# Side-chain swaps in a nanobody designed against a DUF4926 protein

## The starting design

The starting design is a 117-residue nanobody (VHH) modelled against a DUF4926 domain-containing protein from Eubacteriales, possibly one domain of the full protein. All structures and binding effects described here are computed, not measured.

Target sequence: MYYKQVMLYAVRTPCGEDVIEGEFVGVRTKSGNEYYGILYDVGSEELKVVVVTDSDKEVSIKYSDIESLSPESKDF

Starting design: QVQLAESGGGLVQPGGSLRLSCSASGGDSVFLIMGWYRQAPGKQRELVASIRTNSKGITNYADSVKGRFTISRDNVEKRVYLEMNNLKPEDTAVYYCNAERVRSEYWGQGTQVTVSS

Backbone model:
């Protein structure tokens, strides 16, 4: 067993907080939607969240539509 | 209901190659990680290789297979592959496909790989 370096993408919020791929997040959109799930894929113009629902479906959210994004606890 | 099906196992001579395939069926759910585990007789199941399913595709390998095995994923289908090169007798095991969702984990029934002269 050994330690190895990996590269993970993150999104920096307006408050200066870095949120890394694989973390649980809450996202509120300017259009009024709320999503809770795994920060799945950080892109250049949008991010994708795998939402904690019956189907664990993917949602793409443009940065321009994000009102708030914050780390969340994976609590039940 | 999610089901995982493995294929590509078999008997091969040392130094040979095999390619395992695993396909997922049942529903439109996203898997966060897919991968391969193996279990040899009298041993515990161990991770062989895993791949994250997002666009970055970060992989992880057991030390014993690095440089010989390659995991990959088909972006169009819910399918992962394990290319096994330079196979050794110690690679003999049942290989299981594994897929993880946010709160659940799924296993295939396994495919036998036997490396023998």
């Amino acid at each position: 067993m050994y330690y190895k370096q990996v590269m993970l993408y993150a999104v920096r919020t307006p408050c200066g907080e870095d949120v890394i791929e694989g973390e649980f997040v809450g996202v509120r959109t300017k259009s009024g939607n709320e999503y809770y799930g795994i920060l799945y894929d950080v892109g250049s113009e949008e991010l994708k969240v795998v939402v904690v629902t019956d189907s664990d479906k993917e949602v793409s959210i443009k940065y321009s539509d994000i009102e708030s994004l914050s780390p969340e606890s994976k609590d039940f | 209901q999610v089901q995982l099906a493995e294929s590509g196992g078999g008997l091969v001579q040392p130094g040979g190659s095999l390619r395992l395939s695993c396909s997922a069926s049942g529903g439109d759910s996203v898997f966060l990680i897919m991968g391969w585990y193996r279990q040899a007789p009298g041993k515990q199941r161990e991770l062989v290789a895993s791949i994250r399913t997002n666009s970055k595709g970060i992989t992880n390998y057991a030390d014993s297979v690095k440089g010989r095995f390659t995991i990959s994923r088909d972006n169009v289908e819910k399918r992962v592959y394990l290319e096994m090169n330079n196979l050794k007798p110690e690679d003999t095991a049942v290989y299981y496909c594994n897929a993880e969702r946010v709160r659940s984990e799924y296993w295939g029934q396994g495919t036998q790989v036997t490396v023998s002269s």

Numbering runs sequentially along each chain rather than following an antibody scheme. Swaps are always in the binder, and target residues are labelled as such.

In CDR1, V30 and L32 lie against target Y40 and V50. In CDR2, T53, N54, S55 and K56 form hydrogen bonds and salt bridges with target E21, Y40, D41 and V42. CDR3 pairs R101 with target D56 and sets V102 against target F24 and I38, while the framework reaches target Y2 and K4. This design is the current lead until a variant outranks it.

## CDR1 and the strand entering CDR2

Trial 1, L32R, sharply decreases predicted affinity. Leucine in CDR1 rests on target Y40 and V50, whereas the arginine variant has no reliable modelled pose. A long, charged side chain probably suits this largely nonpolar patch poorly.

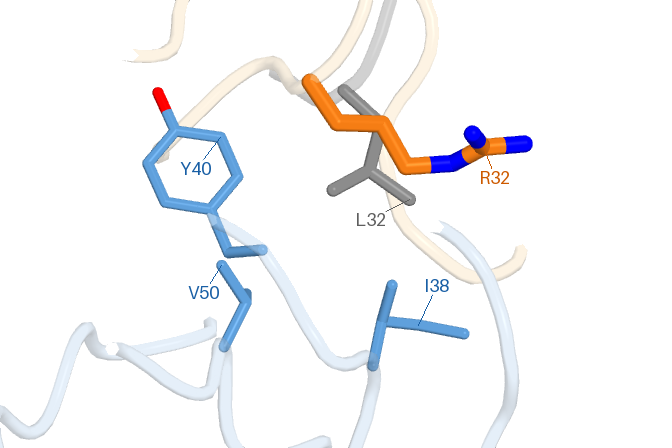
L32R near target I38, Y40 and V50, with the old side chain in gray, the new one in orange and target residues in blue. Only one of the repeated predictions is pictured each time, with dashes for its possible hydrogen bonds; the description keeps to bonds found in a majority of the models.

In trial 2, S50L leaves the ranking essentially unchanged. The CDR2 serine has no consistent target contact, and leucine only grazes target K4. A few contacts lapse elsewhere, including the hydrogen bond from K66 to target Y2, and the swap is not kept.

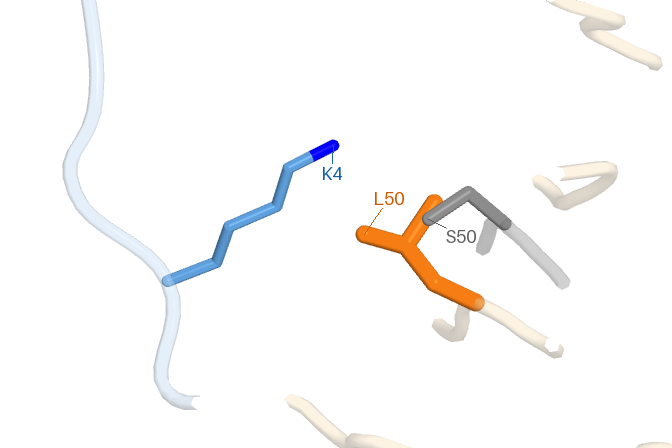
S50L beside target K4.

Trial 3, R52V, gives a far better predicted binder and becomes the current lead. Arginine at this CDR2 position makes no lasting contact, but valine packs against target L8, and the pose shifts. L32 moves from target V50 to target L8, V30 trades target E58 for packing and a backbone hydrogen bond with target D56, and S29 loses its bond to the backbone of target S55. A compact hydrophobic residue plausibly lets the binder settle against the target leucine.

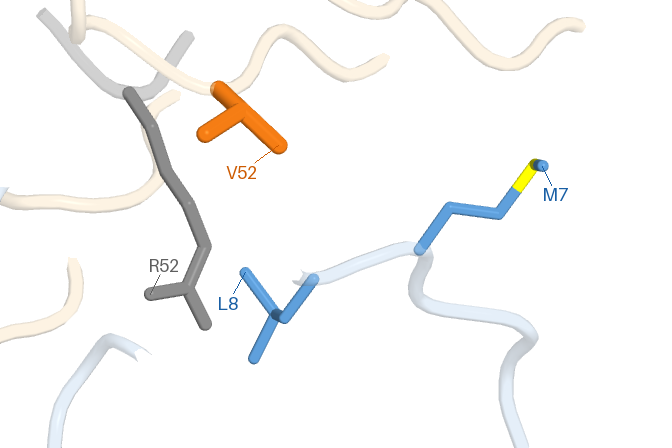
R52V with target M7 and L8.

## The CDR2 turn and CDR3

Trial 4 combines K56R/V102L and ranks lower than the current lead. Arginine in CDR2 keeps lysine's packing on target Y9 and its salt bridges to target E21 and D41, but loses the hydrogen bond to the backbone of target V42. Leucine in CDR3 adds target F24 to valine's contact with target I38. The lost bond may outweigh the extra packing, although the two swaps cannot be separated.

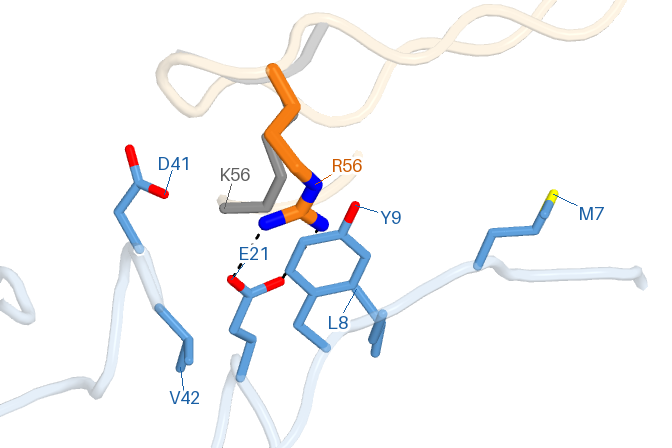
K56R among target M7, L8, Y9, E21, D41 and V42.

With S55G in trial 5, predicted affinity decreases steeply. Glycine retains the backbone hydrogen bond to target D41 but lacks the hydroxyl that supplies a second one. V30's backbone bond and R101's salt bridge to target D56 also disappear. The serine probably both holds the carboxylate and steadies a turn that glycine makes more flexible.

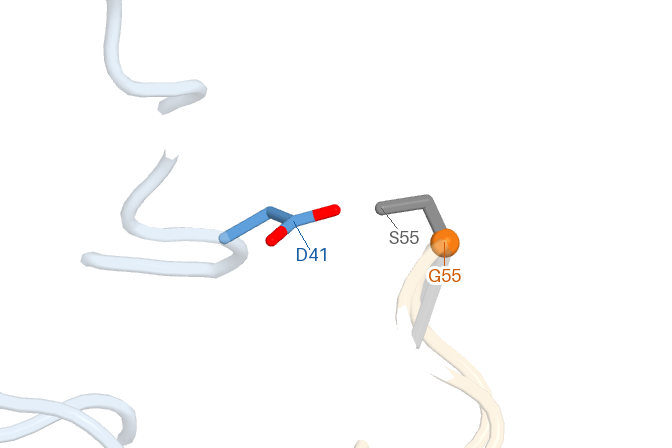
S55G next to target D41.

T53Q, in trial 6, ranks much lower. Threonine hydrogen-bonds to target Y40 through both backbone and side chain, while glutamine keeps only the backbone bond. L32 also loses contact with target E21. Glutamine is polar too, but its amide likely sits too far out to replace the hydroxyl.

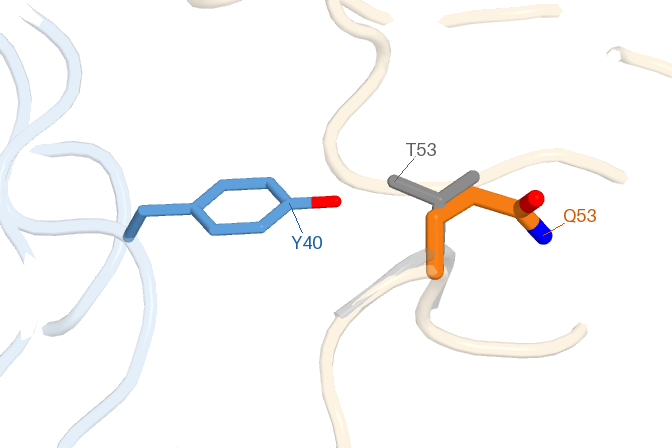
T53Q beside target Y40.

Trial 7, N54V, yields a far poorer predicted binder. Asparagine hydrogen-bonds to target E21 and the backbone of target Y40 while fitting against target Y40 and D41. Valine is similar in size but cannot make those side-chain bonds, which may explain why no dependable pose emerges.

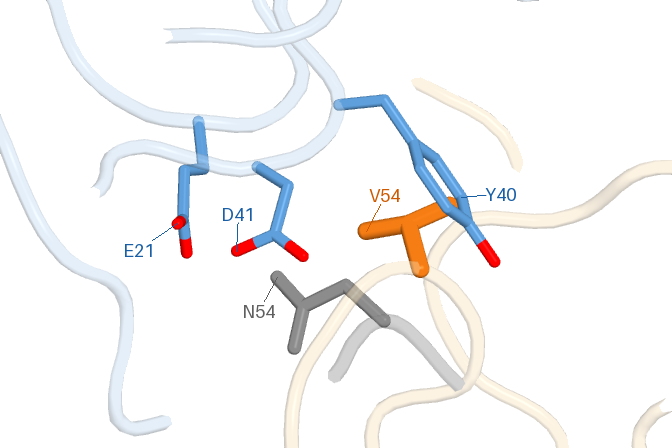
N54V laid onto the earlier design's pose, with target E21, Y40 and D41.

In trial 8, N54Q also causes a large decrease in predicted affinity. Glutamine preserves the amide, one methylene farther from the backbone, yet the pose is again uncertain. Together, the two swaps suggest that this site needs both asparagine's polar group and its short reach.

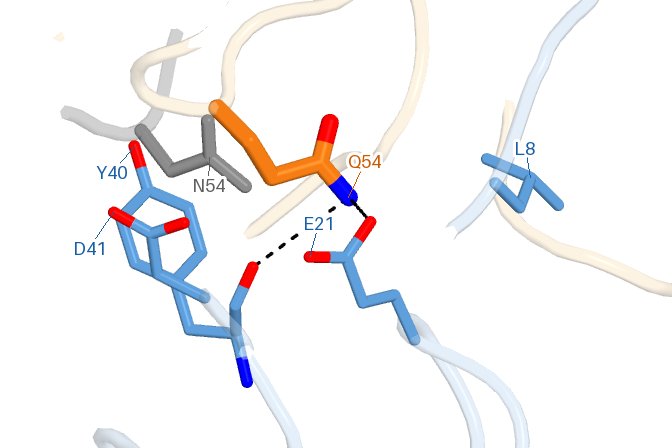
N54Q with target L8, E21, Y40 and D41.

Trial 9, E100I, ranks far below the current lead. The CDR3 glutamate forms a salt bridge with target K4, which isoleucine merely brushes. N98 gains a hydrogen bond to that lysine, while V30 loses its backbone bond to target D56. The neutral replacement bond apparently cannot make up for the charge pair.

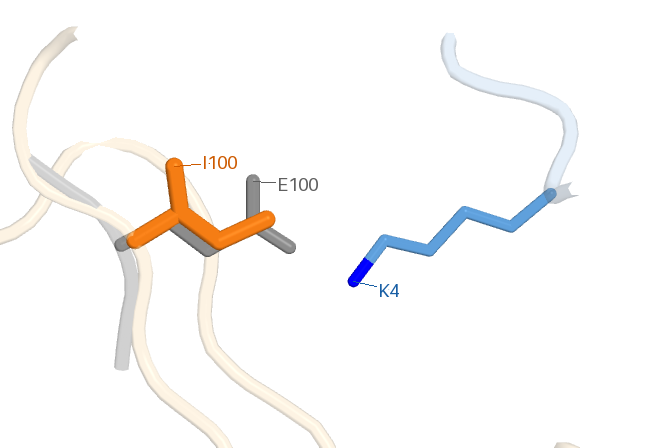
E100I near target K4.

## Side chains across CDR1 and CDR2

Predicted affinity decreases with V52L in trial 10. Both side chains pack against target L8, but the variant loses the salt bridge between E105 and target K4. The local contacts do not explain the result, though the larger leucine may fit less comfortably than valine.

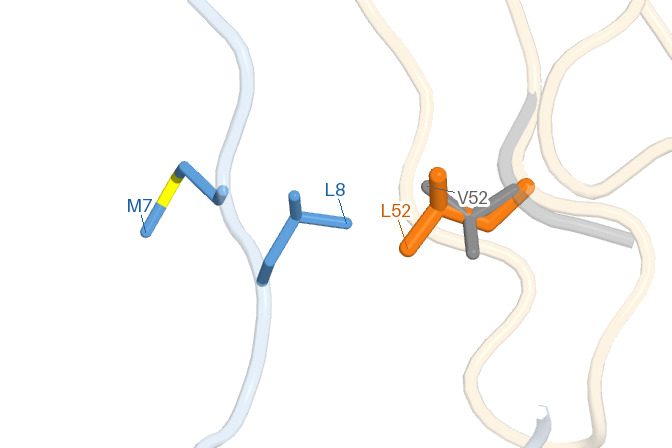
V52L with target M7 and L8.

Trial 11, D28L/S55L, is a much poorer predicted binder. In the current lead, D28 in CDR1 only skirts target D54 and D56, while binder S55 bonds twice to target D41. The variant cannot be placed with confidence. Losing the serine hydroxyl is a plausible cause, given S55G, but D28L may contribute.

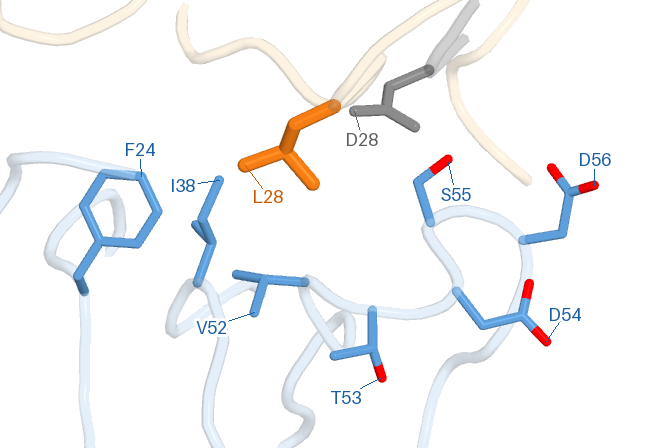
D28L with target F24, I38, V52, T53, D54, S55 and D56.

In trial 12, I33T ranks substantially lower. Isoleucine in CDR1 packs against target V6, whereas the smaller, more polar threonine holds no stable contact. The pose shifts, returning L32 from target L8 to target V50 and detaching V30 from target D56. This partly undoes the rearrangement seen with R52V, suggesting that I33 helps maintain it.

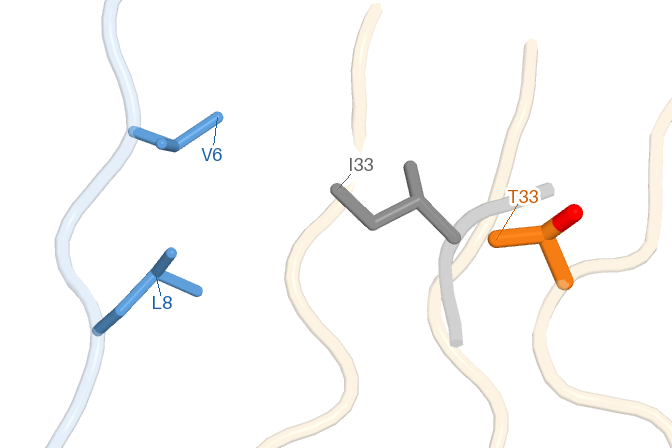
I33T near target V6 and L8.

V30K/N54F, in trial 13, greatly decreases predicted affinity. Lysine replaces a valine lying against target Y40, V50 and D56, and phenylalanine replaces the asparagine bonded to target E21 and Y40. No credible pose results. The earlier swaps at position 54 make N54F a likely culprit, but the effect of V30K is unresolved.

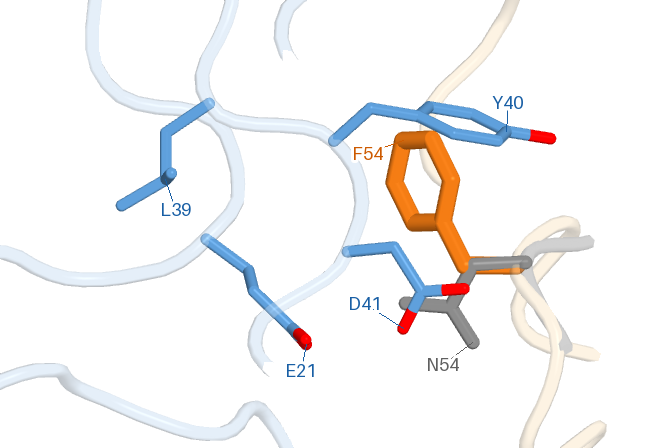
N54F laid onto the earlier design's pose, with target E21, L39, Y40 and D41.

Trial 14 pairs D28I/T53S and ranks far lower. Isoleucine, like the aspartate, scarcely reaches target D56. Serine keeps the backbone bond to target Y40 but loses the side-chain bond despite having a hydroxyl. V30 and R101 lose contacts with target D56, and V102 leaves target I38. Threonine's methyl group may orient its hydroxyl, although neither swap is tested alone.

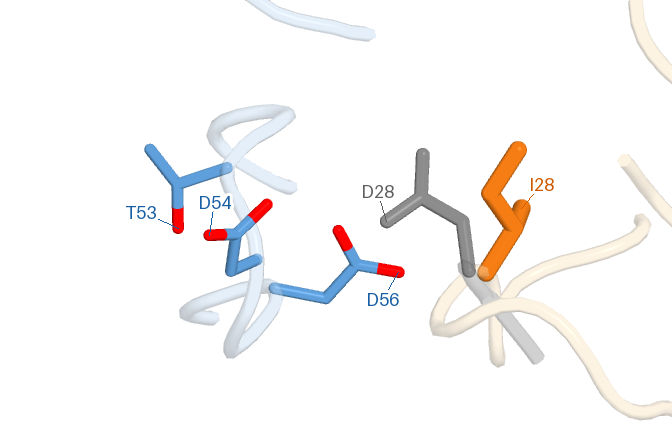
D28I with target T53, D54 and D56.

## Loop contacts around the interface

Trial 15, I58F/E105D, increases predicted affinity, and both swaps pass into the current lead. Phenylalanine in CDR2 contacts target M7 and Y9, as isoleucine does, and its ring may cover them more fully. The shorter aspartate in CDR3 gives up the salt bridge to target K4 and lightly touches target M1. The contacts do not establish which swap is responsible.

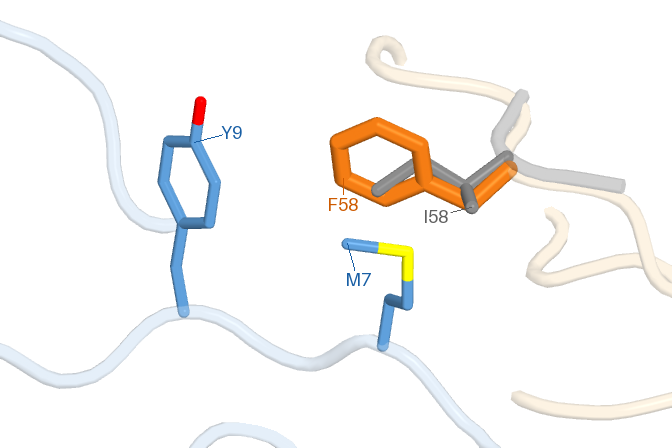
I58F against target M7 and Y9.

In trial 16, S55K produces a far poorer predicted binder. Lysine keeps only the backbone bond to target D41 and brings a positive charge close to target K48. The pose shifts, breaking the hydrogen bonds from D28 to target S55 and from V30 to target D56. As with glycine, the missing hydroxyl likely matters, here compounded by repulsion.

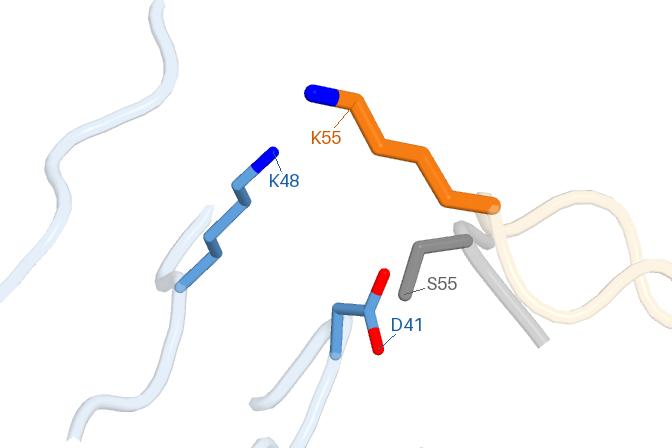
S55K with target D41 and K48.

D28K, in trial 17, ranks higher and becomes the current lead. Aspartate packs against and hydrogen-bonds to target S55, while lysine makes only glancing contact with target D56 and F76. However, S29 gains backbone and side-chain hydrogen bonds to target D56, and framework L47 meets target K4. Replacing a negative charge with a positive one may ease CDR1's approach to this acidic patch.

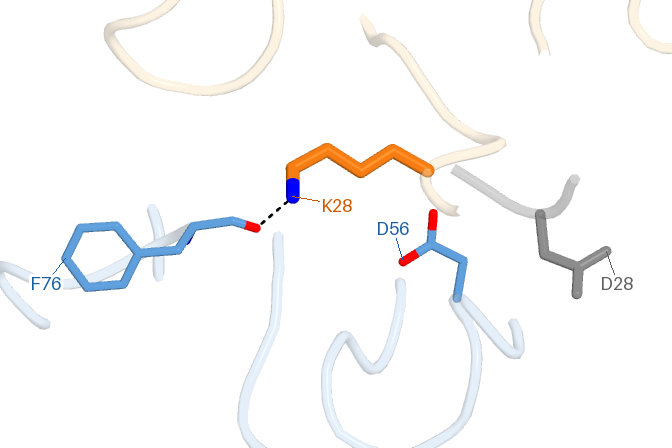
D28K with target D56 and F76, showing the old binder laid onto the new pose.

## The resulting complex

The best design carries D28K/R52V/I58F/E105D. It is a far better predicted binder than the starting design, and its interface is modelled with confidence.

Final design: QVQLAESGGGLVQPGGSLRLSCSASGGKSVFLIMGWYRQAPGKQRELVASIVTNSKGFTNYADSVKGRFTISRDNVEKRVYLEMNNLKPEDTAVYYCNAERVRSDYWGQGTQVTVSS

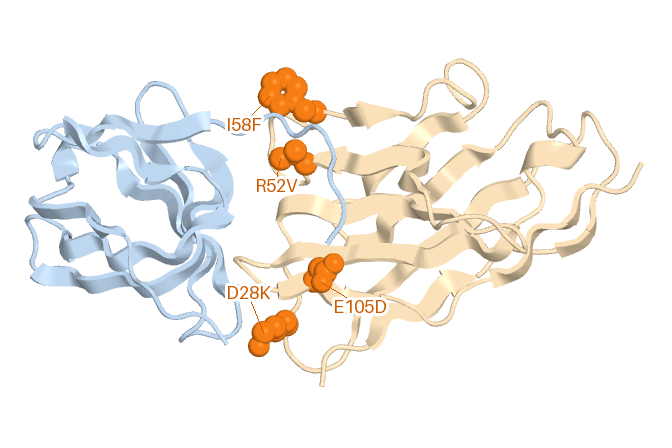
The whole final complex, with the target in pale blue, the binder in pale orange and side chains that differ from the start as orange spheres.

## What the target wants from a binder

The predictions favor a closely fitted polar CDR2 turn against target E21, Y40 and D41: threonine at binder position 53, asparagine at 54, serine at 55 and probably lysine at 56. Every variant that alters these positions ranks lower, even with chemically similar replacements.

Beside the turn, they favor hydrophobic side chains: L32 on target L8 and Y40, I33 on target V6, and a compact valine at 52 on target L8. V30 on target Y40 and V50, and F58 on target M7 and Y9, fit this pattern, though neither is tested alone.

At the edges, the predictions favor complementary charge, with E100 paired to target K4 and lysine rather than aspartate at 28 near target D56, which S29, V30 and R101 also engage. They argue against arginine at 32 or 52, a smaller polar residue at 33, loss of the acid at 100, and a positive charge at 55 beside target K48.